The surface covered by this antibody Fv was a patch of β-strands and flanking loops on a bacterial ChrR-like cupin domain-containing protein, with charged, polar and nonpolar side chains intermixed. All structures and outcomes here were computed predictions, and none was tested experimentally.

Target sequence: MPKPELEFHTPSEEWSSAGTPGIWDRRLSHDPDTGDTTAFQRYEPGAASAPVVITHDFWEEVILLDGDLHDITAARTFTAGMYACRPPCMPHGPYRSETGCLMFVTTRY

Starting Fv: VH: QVQLVESGGGVVQPGRSLRLSCAASGFTFSISDMHWVRQAPGKGLEWVAVIKFEDGKKYSVDSVKGRFTISRDNSKNTLFLQMNSLRAEDTAVYYCAKPGHGFYPESKFGVWGQGTTVTVSS VL: QSVLTQPPSVSAAPGQKVTISCSGSSSIGEYFVASWYQQLPGTAPKLLIYDNKYRPSGIPDRFSGSKSGTSTTLGITGLQTGDEADYYCGTADDYKIIFVFGGGTKLTVL

This is the structural model for those sequences.
């Protein structure tokens, strides 16, 4: 089943843990057959992802909407307006956010 | 469809070895972490081992460290578990399992095989 | 043993509601991402709930999941005799890339 057909609406305001302290997801749409997902992701101030390089088996696109995100491996800090497009298996991160951040994330298989 | 099929179970004496295989199909095996999970008769599920696709690193539960070795052959879409120095407490059904889809594939097993039975008895 | 603790058994009548708890130990913390598995007699486990509360395709909505702090709960409404099974919670360790299951809960439908 593909993602639902949804016009402008108020999505759920519920944030779910990302499995790491201070990192939260707010799911906007999801295809349960493929796993394709669109969500907001938020880092609280001072939050960090697990101290390992991240890879996925899906395409991932991210817009940083607010705040900062520091890539520890690359030693670079990203800010609002920046965009990432990650093919499957692309190594990235780990990350931390000094002030917190908000991202719009979409994944597809 | 995604499918996992285990084989290689049997009845063996303590101290002996067995090698389990898991044939995978319907997904890109080479970019998936792969796991073994076991279940002793009348008992719960116990995670046994993982092999990571990215760097081939292997992790296992303490009770099998030094005795079991997980491995894979990506050219044959096959996962293995080499079980040495078998003990009675290793008697179980052994399942191979694949991580699920979505943001947190490591937190779930989306696909399981049917299992293969290992019995260690004298 | 158990970083995830479940009651060993629960029971309820057909048509009733039941909940199964799964409590994380201090070592796993409150941020774990839970999954739930159903194991019908003589079969392999099947993923029932993932990412704390979502259902795979084909799982009816009378199965639900929730998580608060160190505790996650599987809810089953409209119990059917075919729901009689063992139920396991599970999660990954966020640093060690390993996995852990709860001890399992046997559901009896009377």
């Amino acid at each position: 089943m593909p993602k639902p057909e949804l016009e402008f609406h108020t999505p759920s305001e519920e944030w779910s843990s990302a499995g790491t302290p201070g990192i939260w997801d707010r799911r906007l749409s999801h295809d349960p057959d493929t796993g394709d997902t669109t969500a907001f992701q938020r880092y609280e101030p001072g939050a960090a992802s697990a101290p390992v390089v991240i890879t996925h088996d899906f395409w991932e696109e991210v817009i940083l909407l607010d705040g900062d995100l520091h890539d520890i491996t690359a030693a670079r800090t990203f800010t609002a307006g920046m965009y990432a497009c990650r093919p499957p298996c692309m190594p990235h991160g780990p990350y931390r956010s000094e002030t917190g951040c908000l991202m719009f994330v979409t994944t597809r298989y | 469809q995604v499918q996992l099929v285990e084989s290689g179970g049997g009845v063996v004496q303590p101290g002996r070895s067995l090698r389990l295989s898991c044939a995978a199909s319907g997904f890109t095996f080479s970019i998936s972490d792969m796991h073994w999970v076991r279940q002793a008769p009348g008992k719960g599920l116990e995670w046994v081992a993982v092999i990571k696709f990215e760097d081939g690193k292997k992790y296992s539960v303490d009770s099998v460290k030094g005795r079991f070795t997980i491995s894979r052959d990506n050219s044959k879409n096959t996962l293995f578990l080499q079980m040495n120095s078998l003990r009675a407490e290793d008697t179980a059904v052994y399942y191979c399992a694949k991580p699920g889809h979505g943001f947190y594939p490591e937190s779930k097993f989306g696909v399981w095989g049917q299992g293969t039975t290992v019995t260690v008895s004298s | 043993q158990s970083v995830l603790t479940q009651p060993p058994s629960v029971s309820a009548a057909p048509g009733q509601k039941v909940t199964i708890s799964c409590s994380g130990s201090s070592s796993i913390g409150e941020y774990f991402v839970a999954s739930w598995y159903q194991q019908l007699p003589g079969t392999a486990p099947k993923l029932l709930i993932y990412d704390n509360k979502y259902r795979p395709s084909g799982i009816p909505d009378r199965f639900s999941g929730s998580k608060s702090g160190t505790s996650t709960t599987l809810g089953i409404t409209g119990l059917q005799t075919g729901d009689e099974a063992d139920y396991y919670c599970g999660t990954a360790d966020d640093y060690k890339i390993i996995f852990v299951f709860g001890g399992g809960t046997k559901l009896t439908v009377l």

HC and LC mark the binder's heavy and light chains, each numbered sequentially rather than by an antibody scheme. Every variant was built on and compared with the reference, the best design so far, which at first was the starting Fv.

Mutating LC tyrosine 31 to arginine, in CDR-L1, was predicted to weaken binding. The tyrosine had lain against target Gly19, Thr20, Pro21 and Trp24, with backbone hydrogen bonds to Ser17 and Gly19. The variant could not be placed reliably, but a flexible cation plausibly suited this uncharged patch less than a ring did.

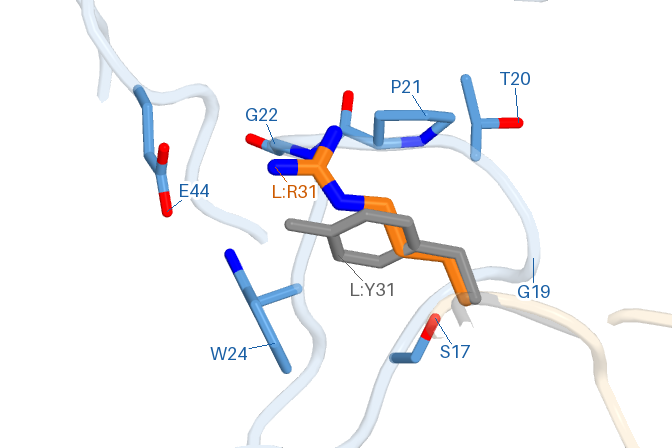
LC tyrosine 31 (gray) to arginine (orange), laid onto the reference pose, with target residues including Thr20, Pro21 and Trp24 in blue. Throughout, dashed lines are the polar contacts of just the one model drawn; some don't hold up in repeat predictions, and the text doesn't count them.

In CDR-L2, LC tyrosine 54 to asparagine also weakened predicted binding. The ring had rested on target Arg27, and a short amide may have offered too little surface to replace it, although the variant's pose was too uncertain to tell.

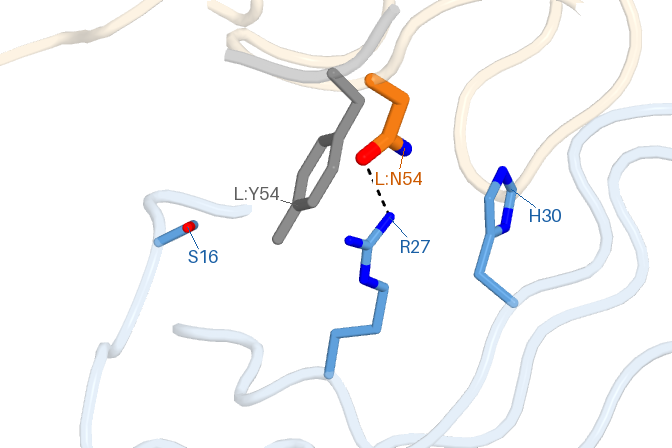
LC tyrosine 54 to asparagine, with target Ser16, Arg27 and His30.

The next variant combined HC histidine 101 to arginine, in CDR-H3, with LC tyrosine 54 to leucine, and was predicted to strengthen binding greatly. HC Arg101 kept the histidine's contact with target Tyr109 and formed a hydrogen bond to the backbone of Thr34. LC Leu54 touched target His30 as well as Arg27. A longer hydrogen-bond donor and a well-fitted nonpolar side chain could each have helped, but their effects were not separated. Both entered the reference.

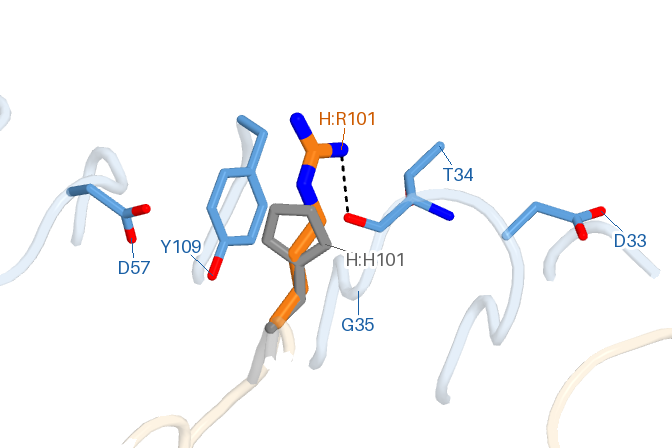
HC histidine 101 to arginine, with target residues including Thr34 and Tyr109.

Changing HC arginine 101 to glutamine along with HC phenylalanine 103 to histidine weakened predicted binding sharply. The phenylalanine, also in CDR-H3, had covered target Asp25, Thr37, Ala39, Val105 and Thr107. No dependable pose emerged, so the cost could have come from disturbing that patch, the arginine's contacts, or both.

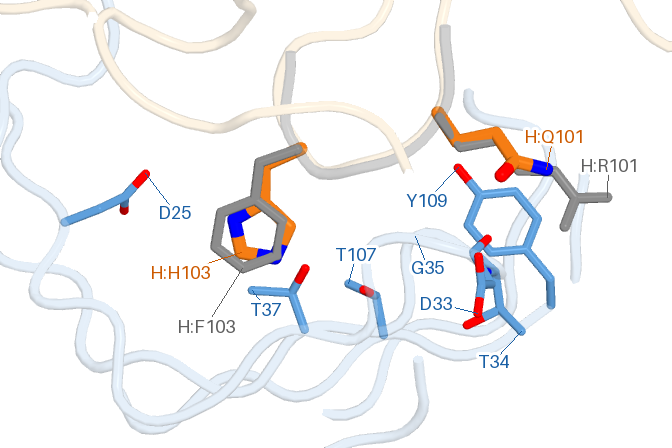
HC arginine 101 to glutamine and phenylalanine 103 to histidine, near target Asp25, Thr34, Thr37 and Tyr109.

HC isoleucine 31 to arginine, in CDR-H1, left predicted binding essentially unchanged. The isoleucine had touched target Asp57 and Cys89, whereas the arginine kept only Cys89 and made no salt bridge to the aspartate. The position seemed tolerant, and the reference retained isoleucine.

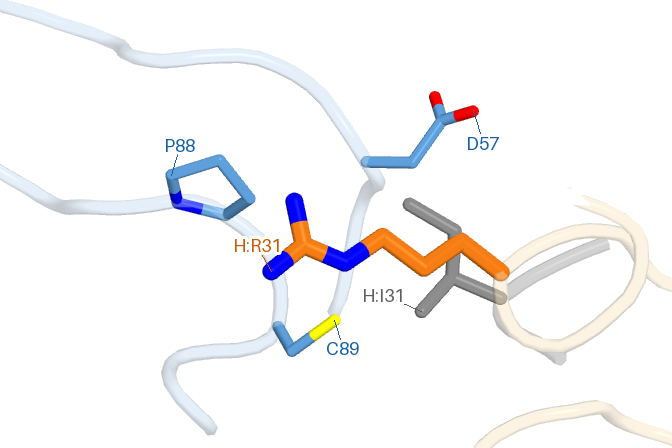
HC isoleucine 31 to arginine, with target Asp57, Pro88 and Cys89.

On its own, HC phenylalanine 103 to arginine was predicted to strengthen binding. The arginine gave up the ring's contact with target Ala39 but still lay along Asp25, Thr37 and Val105. It added salt bridges to target Asp25 and Glu60 and a hydrogen bond to Thr107. Its aliphatic stem apparently preserved much of the packing while its charged tip paired with two acids, which phenylalanine could not do. This variant became the reference.

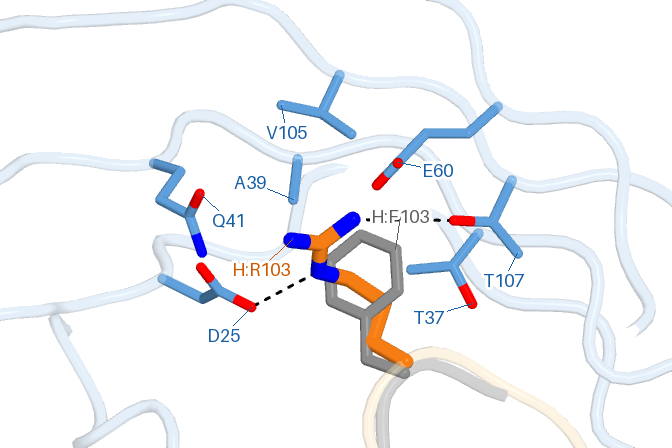
HC phenylalanine 103 to arginine, among target Asp25, Thr37, Glu60, Val105 and Thr107.

At the neighbouring position, HC glycine 102 to valine greatly weakened predicted binding. Its backbone hydrogen bond to target Tyr109 survived, HC Tyr104 gained contacts with target Asp25 and Gln41, and LC Lys96 reached target Gly19. However, the backbone bond between LC Tyr31 and target Gly19 disappeared. These changes hardly explained so large a penalty. The loop may have needed glycine's small size or backbone freedom.

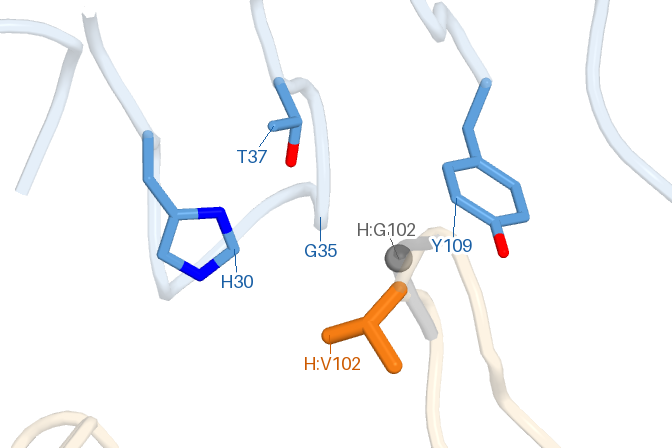
HC glycine 102 to valine, with target His30, Gly35, Thr37 and Tyr109.

Binding was also predicted to weaken greatly when HC glycine 102 to histidine was paired with HC arginine 103 to serine. The backbone bond to target Tyr109 held, but the serine only grazed the target, and both salt bridges were gone. The Fv shifted, gaining a salt bridge from LC Asp51 to target Arg27 while losing the hydrogen bonds from HC Arg101 to target Thr34 and from LC Tyr31 to target Gly19. Added bulk and lost charge may both have contributed.

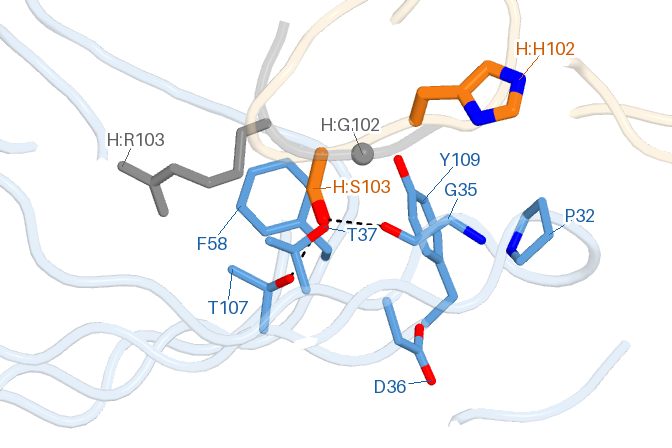
HC glycine 102 to histidine and arginine 103 to serine, near target Thr37, Phe58, Thr107 and Tyr109.

HC glycine 102 to threonine, made alone, was predicted to weaken binding severely. Again the bond to target Tyr109 remained, while the same two hydrogen bonds to Thr34 and Gly19 were lost. Threonine is branched like valine but polar, which suggested a problem of shape rather than polarity.

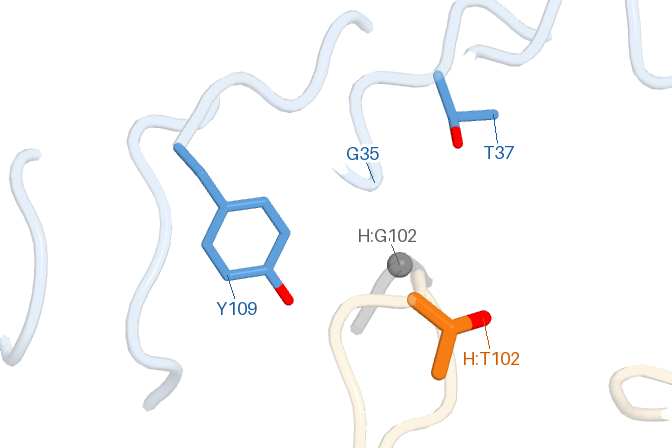
HC glycine 102 to threonine, with target Gly35, Thr37 and Tyr109.

A variant carrying HC arginine 101 to methionine and HC glycine 102 to alanine had far weaker predicted binding. Methionine still touched target Thr34 and Tyr109, but its side chain could not donate the arginine's hydrogen bond. Alanine kept the backbone bond to target Tyr109, while HC Arg103 lost contact with target Thr37 and LC Tyr31 again lost its bond to target Gly19. Even a methyl group may have been too much at HC 102, though the pairing left that open.

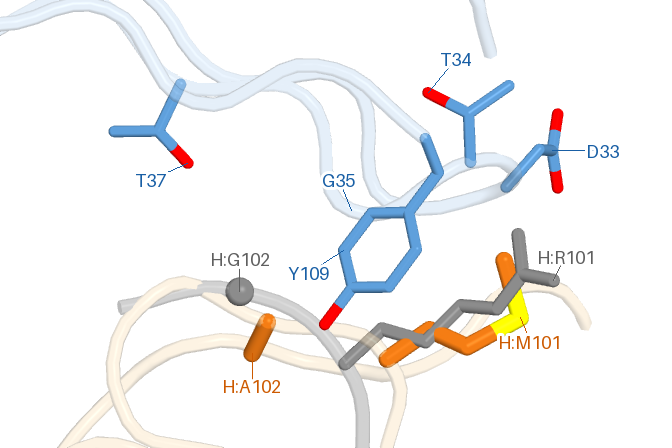
HC arginine 101 to methionine and glycine 102 to alanine, near target Thr34, Thr37 and Tyr109.

Together, HC serine 107 to phenylalanine in CDR-H3 and LC aspartate 94 to valine in CDR-L3 were predicted to strengthen binding. The serine had made no consistent contact, whereas the phenylalanine lay against target Gly19. The valine settled onto target Ala50, which the aspartate had only brushed, and LC Tyr95 gained contact with target Thr20. Covering these small loop residues with nonpolar side chains probably helped, although neither mutation was tested alone. LC Lys96 lost a hydrogen bond to the backbone of target Ala18. The bond from LC Tyr31 to target Gly19 went too, so its loss was unlikely to be the whole explanation for the HC 102 results. Both mutations were carried forward.

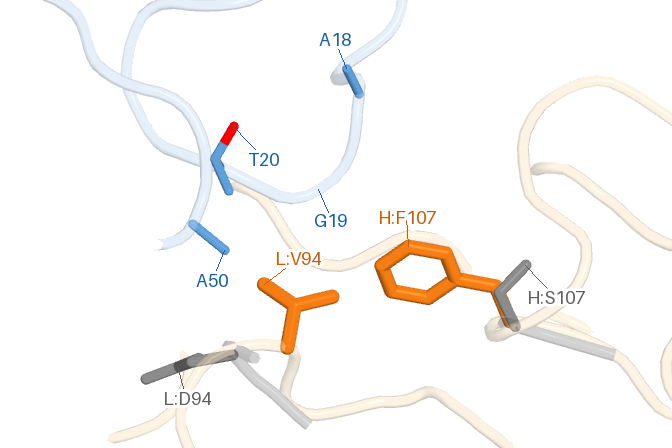
HC serine 107 to phenylalanine and LC aspartate 94 to valine, with target Ala18, Gly19, Thr20 and Ala50.

Within CDR-L1, LC tyrosine 31 to serine plus LC valine 33 to glutamine weakened predicted binding by a wide margin. The serine retained contacts with target Ser17, Thr20 and Pro21 but did not reach Trp24. The glutamine engaged the target more closely than valine had, bonding to the Ser17 backbone and touching Ala18 and Gly19. Those gains may not have repaid the lost aromatic contact and the cost of stripping water from an amide.

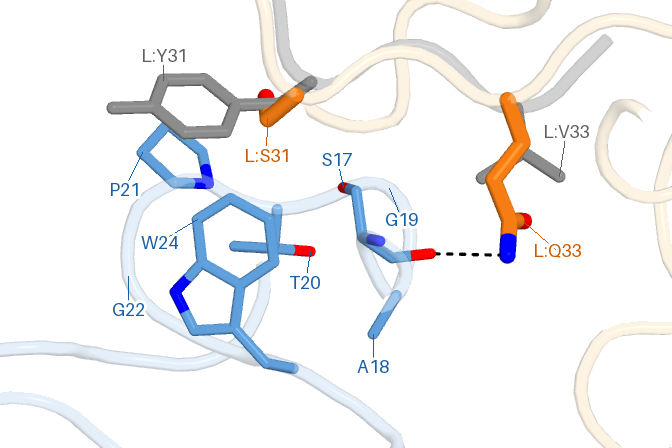
LC tyrosine 31 to serine and valine 33 to glutamine, with target Ser17 through Gly22 and Trp24.

HC arginine 101 to tyrosine, combined with LC serine 57 to histidine in CDR-L2, was predicted to weaken binding. The tyrosine stayed against target Tyr109 but lost both the packing and the hydrogen bond at Thr34. The histidine kept the serine's hydrogen bond to target Asp33 and added packing there. The contacts thus pointed toward HC 101 as the cause, without proving it.

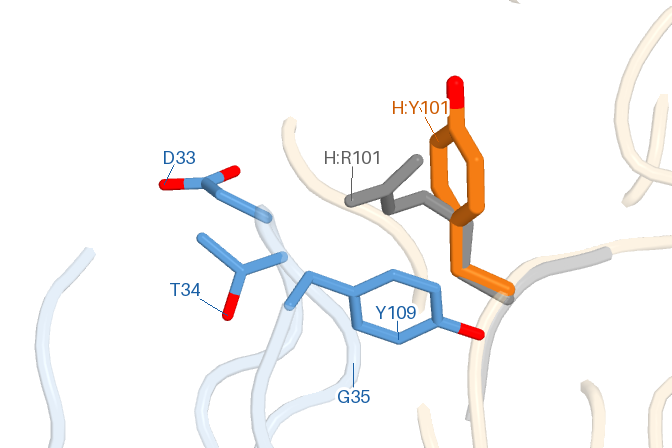
HC arginine 101 to tyrosine, with target Asp33, Thr34, Gly35 and Tyr109.

With HC tyrosine 104 to lysine in CDR-H3 and LC valine 33 to asparagine, predicted binding weakened greatly. The lysine still touched target Ala18 and Asp25, but traded the tyrosine's hydrogen bond to Asp25 for bonds to Ser16 and the Ser17 backbone. The asparagine also bonded to that backbone, which valine had merely skimmed. The contacts did not clearly explain the drop, which could have reflected the missing ring or another amide at LC 33.

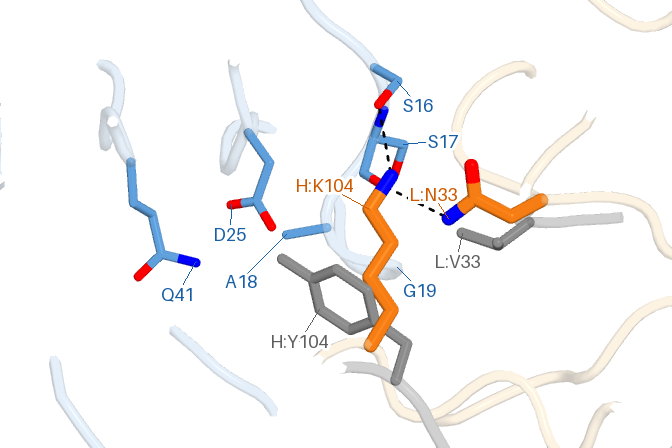
HC tyrosine 104 to lysine and LC valine 33 to asparagine, near target Ser16, Ser17, Ala18 and Asp25.

The best design overall carried five mutations: HC histidine 101 to arginine, HC phenylalanine 103 to arginine, HC serine 107 to phenylalanine, LC tyrosine 54 to leucine and LC aspartate 94 to valine. Its interface was modelled with confidence, and it was predicted to bind far more strongly than the starting Fv.

Final Fv: VH: QVQLVESGGGVVQPGRSLRLSCAASGFTFSISDMHWVRQAPGKGLEWVAVIKFEDGKKYSVDSVKGRFTISRDNSKNTLFLQMNSLRAEDTAVYYCAKPGRGRYPEFKFGVWGQGTTVTVSS VL: QSVLTQPPSVSAAPGQKVTISCSGSSSIGEYFVASWYQQLPGTAPKLLIYDNKLRPSGIPDRFSGSKSGTSTTLGITGLQTGDEADYYCGTADVYKIIFVFGGGTKLTVL

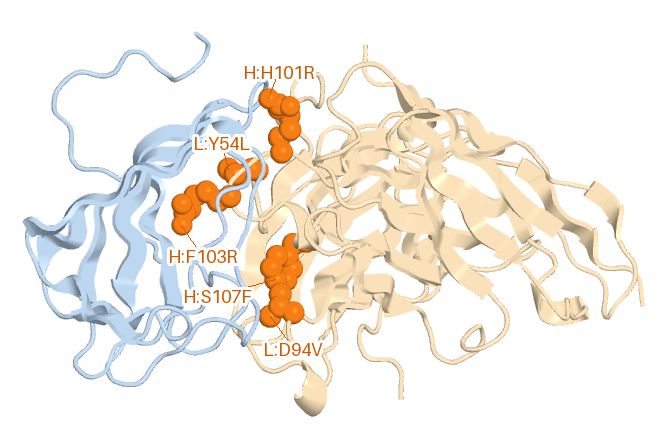
The whole final complex, with the target in pale blue, the binder in pale orange and the side chains that differ from the start as orange spheres.

The predictions favored an interface centred on CDR-H3. The clearest preferences, each isolated by a single mutation, were arginine at HC 103, pairing with target Asp25 and Glu60, and glycine at HC 102. Paired mutations supported arginine at HC 101, reaching the backbone of target Thr34, and tyrosine at HC 104, bonding to target Asp25.

Around that core, the favored side chains were aromatic or nonpolar: LC Tyr31 against target Thr20, Pro21 and Trp24, LC Leu54 against target Arg27 and His30, HC Phe107 over target Gly19, and LC Val94 on target Ala50. The predictions argued against adding a side chain at HC 102, removing the ring at LC 31 or placing asparagine at LC 54, and less directly against replacing either CDR-H3 arginine or putting an amide at LC 33. Extra hydrogen bonds did not by themselves strengthen predicted binding when glycine or an aromatic contact was given up in the same variant.